# Mutating a nanobody against ClpS

A phenylalanine on a helix, the only aromatic residue in a site rich in acidic and aliphatic side chains, marked the surface addressed by this nanobody. The target was an adaptor protein ClpS core domain-containing protein from the Bacteroidota/Chlorobiota group.

Target sequence: MSTEEKLQPGQDAVVLKEQSLVLFNDHENSFDFVIDVLCAVCNHNEEQAEQCAWITHYKGKCQIMSGSYEQLREKADLILDVGLTVEIQ

Starting nanobody: QVQLVESGGGLVQPGGSLRLSCAASGFTVRIYDVGWFRQDPGKEREFVAALLPRRGGTAYADSVKGRFTISRDNAKNTLYLQMNNPKPEDTAVYYCARFPSNGKELLPESVKYWGQGTQVTVSS

Predicted structure:
């Protein structure tokens, strides 16, 4: 039996656009704080968060998670509230 | 909703020790500026100690520096104040507080969220 590959009548498929949450470099926040925020809000382990913090520092920005707009908006609001700069792209 | 609940207060002898706890809900202590204030009857609340994750580190009032230590347990979402070598002038109601993220001032009028306080009495 094959996997169902098409929509059933009377049910609309919503193709959710996968978007990116991008952290931008700043000069006001310590590496340790950025790591704490990524771990607490984005569920990074400490190694992932440290890598993202370094990429943000050297490249100016780093994608820190992906997901639907509504998921990312909730996370973005938290990150903005604590003083980091992020955008949904 | 944000809540802060202090516990651990009580009677302590001078030179002893006491640890206060502040259980937080509705936010994570890992990434917000949090701290302790204290108040004598009829006086304004005064700053005791703060954890400042955004800028890194801690701040202490001169009167408690070297004797009190602020810390946190991220897994329990709890803030602590370890009071070593307490003195009679440390007798007060101790309040847990969350500061706004945009503030640089550690003043009681800047605090948006307070706990209900826990009494510490240092016997003479």
């Amino acid at each position: 039996m094959s996997t169902e590959e098409k929509l059933q009548p009377g049910q609309d498929a919503v193709v959710l656009k996968e978007q990116s949450l991008v952290l931008f470099n700043d000069h006001e926040n310590s590496f340790d704080f950025v790591i704490d925020v990524l771990c607490a809000v984005c569920n990074h382990n400490e190694e992932q968060a440290e890598q993202c913090a370094w990429i943000t520092h050297y490249k100016g920005k780093c994608q820190i998670m992906s997901g639907s707009y509504e998921q990312l908006r909730e996370k973005a609001d938290l990150i903005l509230d604590v003083g980091l700069t992020v955008e949904i792209q | 909703q944000v809540q802060l609940v202090e516990s651990g207060g009580g009677l302590v002898q001078p030179g002893g020790s006491l640890r206060l706890s502040c259980a937080a809900s509705g936010f994570t202590v890992r990434i917000y500026d949090v701290g302790w204030f204290r108040q004598d009857p009829g006086k304004e609340r005064e700053f005791v100690a703060a954890l400042l994750p955004r800028r890194g580190g801690t701040a202490y009032a001169d009167s408690v520096k070297g004797r009190f230590t602020i810390s946190r347990d991220n897994a329990k979402n709890t803030l602590y104040l370890q009071m070593n070598n307490p003195k009679p002038e440390d007798t007060a109601v101790y309040y847990c507080a969350r500061f706004p993220s945009n503030g640089k001032e550690l003043l009681p009028e800047s605090v948006k969220y307070w706990g209900q306080g826990t009494q510490v009495t240092v016997s003479s």

None of these binders was made or assayed, so all structures and binding effects are predictions. Residues are numbered sequentially along each chain, not by an antibody scheme.

In the starting model, the binder's Ile31, Pro53 and Arg54 gathered around target Phe33. Binder Arg30 and Arg72 formed salt bridges with target Asp36, while binder Tyr32 and Ser101 met target Asp81 and Val82. Each mutant was built on the best design so far, called the parent sequence.

## T28W

T28W was predicted to improve affinity over the parent sequence. In CDR1, Thr28 had only grazed target Ala40, whereas tryptophan lay against target Ala40, Val41 and Leu78. Its broad ring probably covered a hydrophobic patch that threonine was too small to span. The mutation was kept.

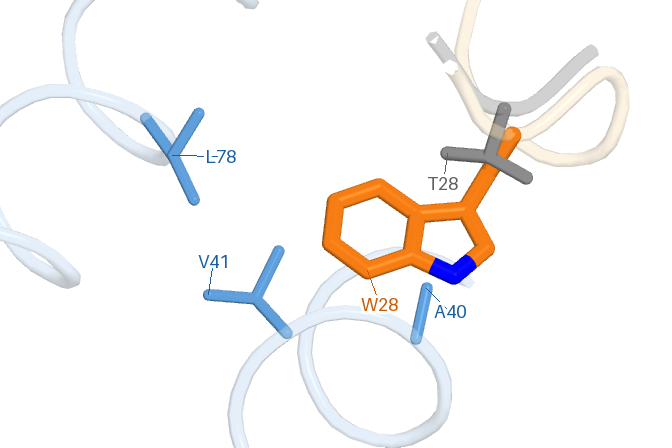
T28W beside target Ala40, Val41 and Leu78, with the old side chain gray, the new one orange and target residues blue. Here and below, any dashes link polar atoms that lie close in one sampled model; the text counts only contacts that most of the models share.

## N102Q and L107R

With N102Q and L107R, the binder was expected to bind more tightly. In CDR3, Asn102 had made no lasting contact, but glutamine, one methylene longer, hydrogen-bonded to the backbone of target Asp81. Binder position 107 engaged the target neither before nor after. Gln102 was thus the likelier contributor, though it was not isolated, and both were carried forward.

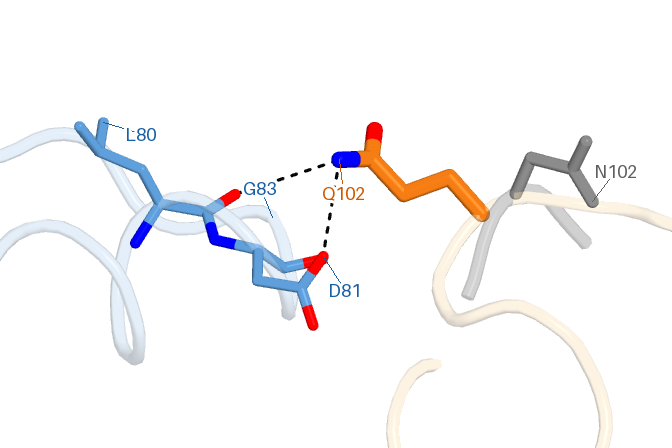
N102Q with target Leu80, Asp81 and Gly83.

## S101D

In terms of predicted binding, S101D was a step backward. Binder Ser101 had hydrogen-bonded to target Asp81, and aspartate put a second negative charge beside that residue. The neighboring backbone bond from binder Gln102 also disappeared. Repulsion was the probable cause, and the parent sequence stood.

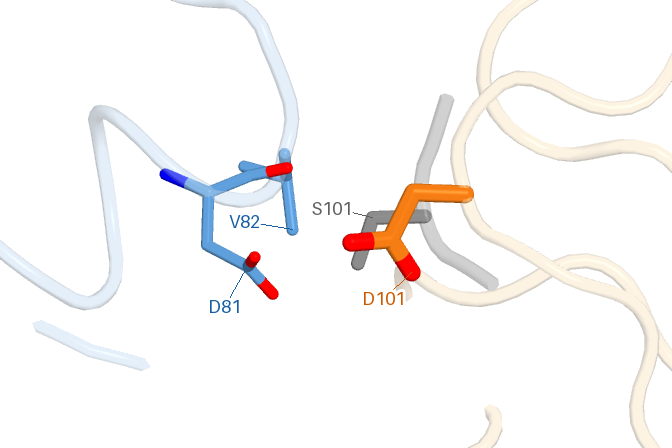
S101D with target Asp81 and Val82.

## R54D and S101K

Binding was modelled for R54D with S101K, which hurt it severely. In CDR2, Arg54 had formed a salt bridge with target Glu28, hydrogen-bonded to target Asn29 and the Gly83 backbone, and rested on target Phe33. Aspartate reversed its charge, while lysine replaced the small serine facing target Asp81. The mutant could not be placed reliably, leaving each mutation's share unclear, and was discarded.

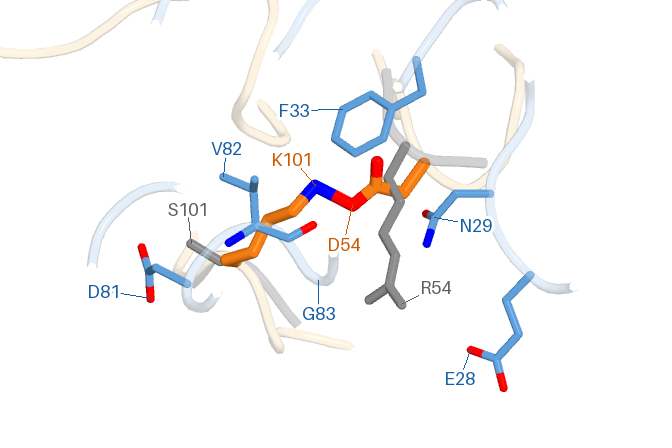
R54D and S101K laid onto the parent's pose, with target Glu28, Asn29, Phe33 and Asp81.

## Y32I and R54M

With Y32I and R54M, computed binding came out far weaker than for the parent sequence. No dependable pose emerged. Isoleucine lacked the hydroxyl of binder Tyr32, which had hydrogen-bonded to target Asp81, and methionine lacked the charged tip of binder Arg54. Losing polar interactions may have mattered at either position, and neither mutation was kept.

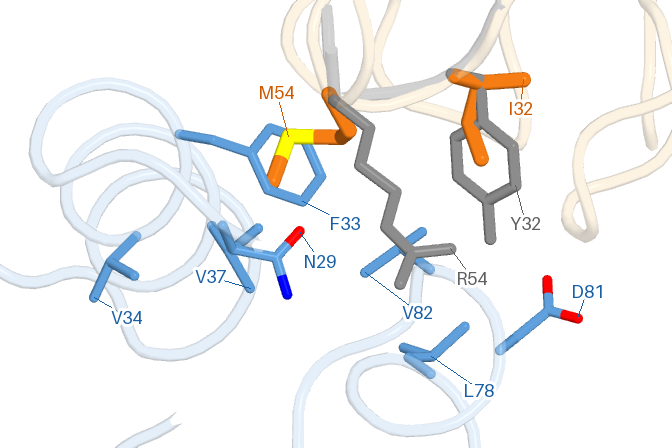
Y32I and R54M laid onto the parent's pose, with target Asn29, Phe33, Asp81 and Val82.

## I31F and R54W

Predicted affinity declined steeply with I31F and R54W. Binder Ile31 had nestled among target Phe33, Asp36, Val37, Ala40 and Val82, where a phenyl ring may have been too bulky. Tryptophan also could not reproduce the salt bridge of binder Arg54. Without a trustworthy pose, both explanations remained inferences, and the mutant was dropped.

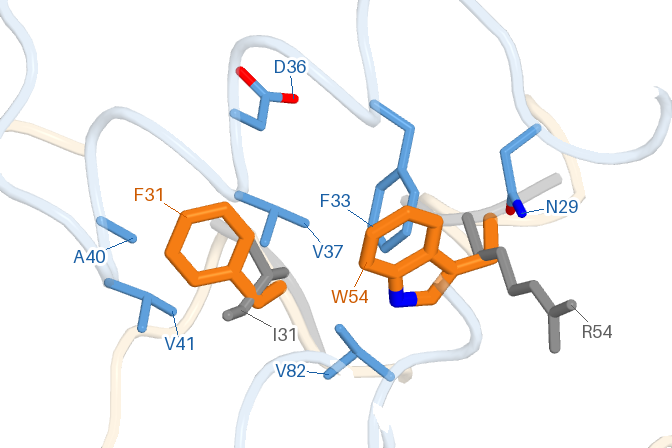
I31F and R54W laid onto the parent's pose, with target Asn29, Phe33, Asp36 and Val37.

## W28H and Q102R

With W28H and Q102R, the binder was expected to bind about as tightly as before. Histidine gave up target Val41 and Leu78 but stayed against target Ala40 and hydrogen-bonded to its backbone. Binder Arg102 lost glutamine's bond to target Asp81. The new bond may have offset these losses, and the parent sequence was retained.

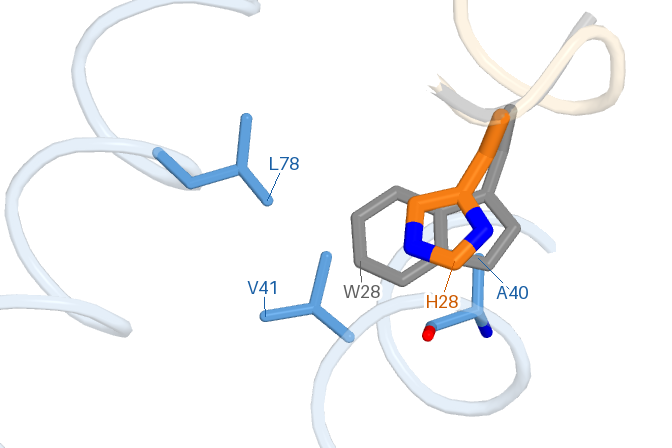
W28H with target Ala40, Val41 and Leu78.

## S101P and K112A

In terms of predicted binding, S101P with K112A was an improvement over the parent sequence. Proline remained against target Asp81 without serine's hydrogen bond, and binder position 112 had no stable contact in either form. The contacts did not explain the gain, although proline may have stiffened CDR3 in a useful shape. Both mutations were adopted.

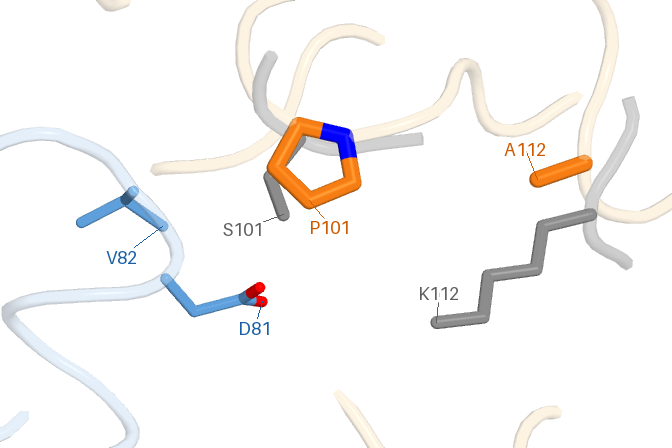
S101P and K112A, with target Asp81 and Val82.

## K104D and P108A

Binding was modelled for K104D with P108A, which hurt it. Neither CDR3 position held a steady contact before or after, yet binder Arg54 lost its salt bridge to target Glu28, and binder Gln102 slipped off target Val82. The effect appeared indirect, and the pair was set aside.

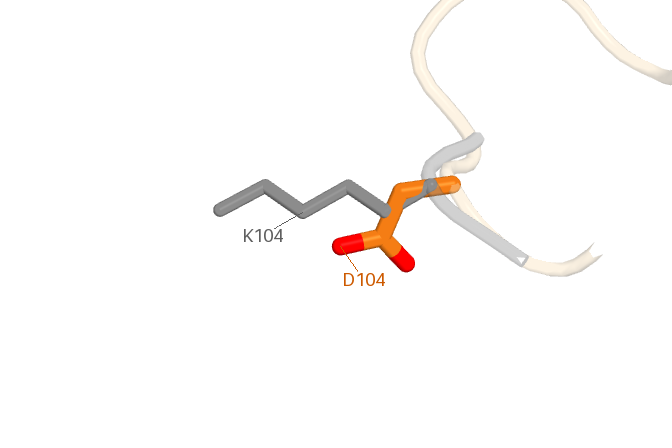
K104D, with no target residue near enough to draw.

## K104D

With K104D alone, computed binding came out weaker than for the parent sequence. Binder position 104 still had no lasting contact, and binder Gln102 again left target Val82. This mutation therefore sufficed for a loss, perhaps by shifting the loop or by adding negative charge to a binder facing an acidic target. The binder kept Lys104.

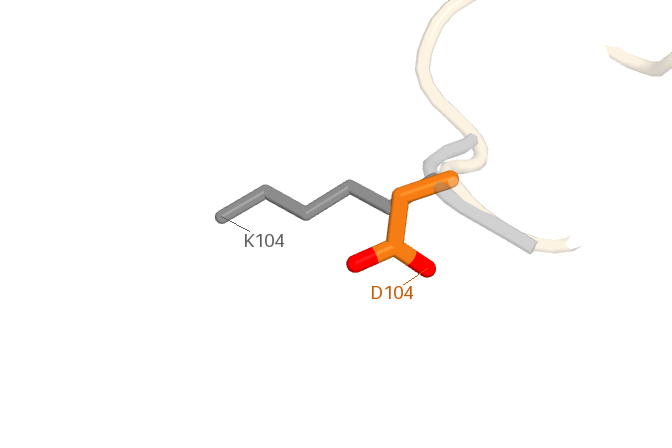
K104D as a single mutation, with no target residue near enough to draw.

## V29I, P53V and P108A

Predicted affinity improved with V29I, P53V and P108A. In CDR2, Val53 leaned on target Phe33 as proline had, while binder positions 29 and 108 remained without stable contacts. Elsewhere, binder Arg54 gained backbone hydrogen bonds with target Ser30, binder Arg30 shifted from target Cys39 to Ala40, and binder Ile31 lost touch with target Phe33 and Ala40.

Removing proline may have freed the CDR2 backbone to pair with the target loop, but no mutation could be credited alone. All three entered the parent sequence.

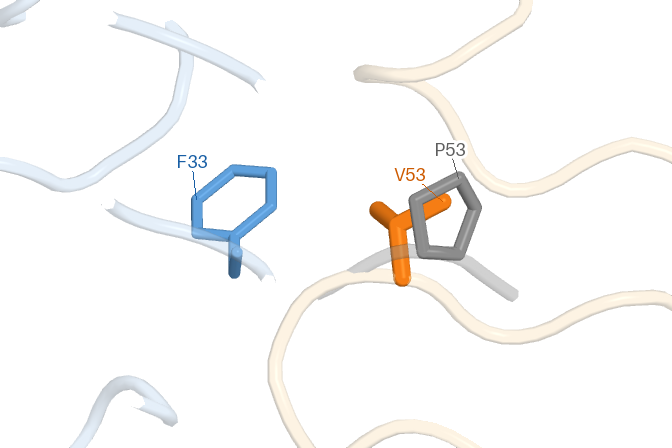
P53V with target Phe33.

## I31E, Y32S and R54I

With I31E, Y32S and R54I, the binder was expected to bind far less tightly. Glutamate introduced a negative charge where isoleucine had met target Asp36 and Val37. Serine removed the ring that had covered target Val82, and the side chain of binder Ile54 could not hydrogen-bond to target Asn29. Any of these might have contributed. The mutant had no credible pose and was rejected.

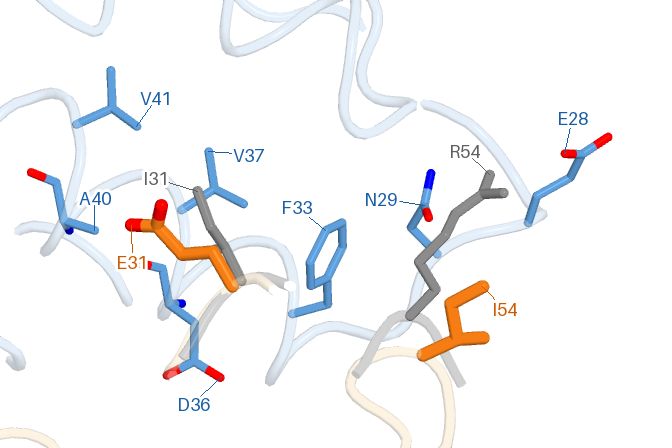
I31E and R54I laid onto the parent's pose, with target Asn29, Phe33, Asp36 and Val37.

## W28I and R55T

In terms of predicted binding, W28I with R55T was a large step backward. Isoleucine reached target Ala40 but not Val41 or Leu78. Binder Arg55 had merely brushed target Glu28 and Ser30, and threonine brushed only the latter. Unlike histidine earlier, isoleucine offered no hydrogen bond in exchange for the lost packing, though removing a positive charge near target Glu28 could also have mattered. Neither mutation was kept.

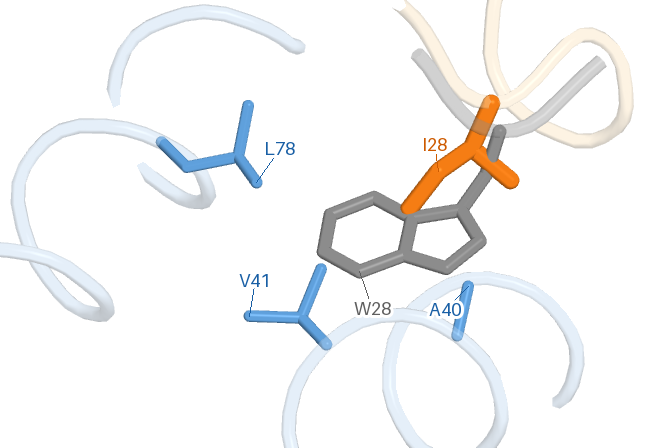
W28I with target Ala40, Val41 and Leu78.

## P101S and Q102R

Binding was modelled for P101S with Q102R, which hurt it greatly. Serine restored hydrogen bonding to target Asp81, and arginine bonded to the backbones of target Leu80 and Asp81 but lost glutamine's packing against target Val82 and Gly83. The added bonds made the size of the decline hard to explain from contacts, and loop rigidity may have counted for more. The parent sequence stood.

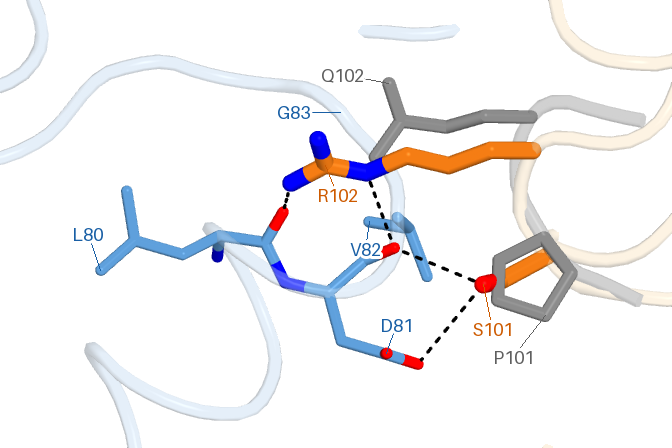
P101S and Q102R with target Leu80, Asp81, Val82 and Gly83.

## W28L and V53I

With W28L and V53I, computed binding came out far weaker than for the parent sequence. Leucine offered less surface than tryptophan to target Ala40, Val41 and Leu78, while isoleucine added bulk where valine had met target Phe33. No reliable pose was available to distinguish these possible causes, and the mutant was discarded.

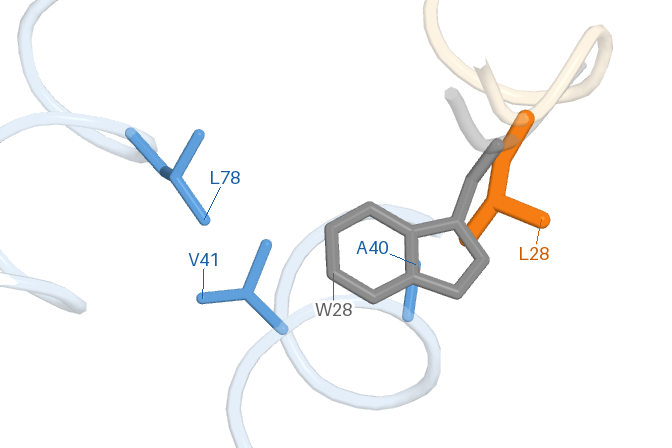
W28L with target Ala40, Val41 and Leu78.

## R30I and R55T

Predicted affinity fell sharply with R30I and R55T. In CDR1, Ile30 still touched target Asp36 but forfeited arginine's salt bridges to target Asp36 and Glu46. The bridge from framework Arg72 vanished too, as did the contact between binder Gln102 and target Val82. Binder position 55 stayed peripheral.

New contacts from binder Ile31 and Tyr32 to target Val82 and Asp81 did not compensate. Lost charge pairing was the likeliest cause, though R55T may have contributed, and both mutations were dropped.

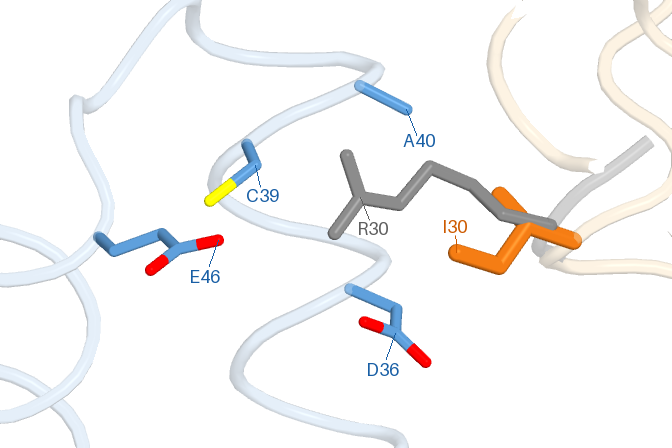
R30I with target Asp36, Cys39, Ala40 and Glu46.

## The final design and the target's preferences

The best design carried T28W, V29I, P53V, S101P, N102Q, L107R, P108A and K112A. It was predicted to bind far better than the starting nanobody, with moderate confidence in its modelled interface.

Final sequence: QVQLVESGGGLVQPGGSLRLSCAASGFWIRIYDVGWFRQDPGKEREFVAALLVRRGGTAYADSVKGRFTISRDNAKNTLYLQMNNPKPEDTAVYYCARFPPQGKELRAESVAYWGQGTQVTVSS

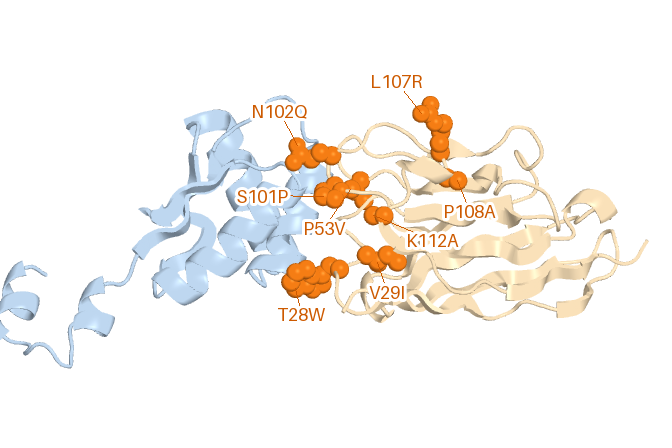
The final complex, with the target pale blue, the binder pale orange and side chains that differ from the start as orange spheres.

In CDR1, the predictions favored an aromatic ring at position 28, with tryptophan covering target Ala40, Val41 and Leu78. They also favored binder Arg30 opposite target Asp36 and Glu46, supported by framework Arg72, and retained binder Ile31 and Tyr32 against target Val37 and Val82.

In CDR2, they favored compact Val53 on target Phe33 and long, polar Arg54 along the target's Asn29 and Ser30. Every mutant replacing that arginine fared far worse, although each carried other mutations. In CDR3, rigid Pro101 and hydrogen-bonding Gln102 suited the surface around target Asp81.

The predictions disfavored aspartate at binder positions 101 and 104 and, on evidence from combined mutations only, aliphatic replacements for binder Trp28 or the removal of arginines facing this acidic site.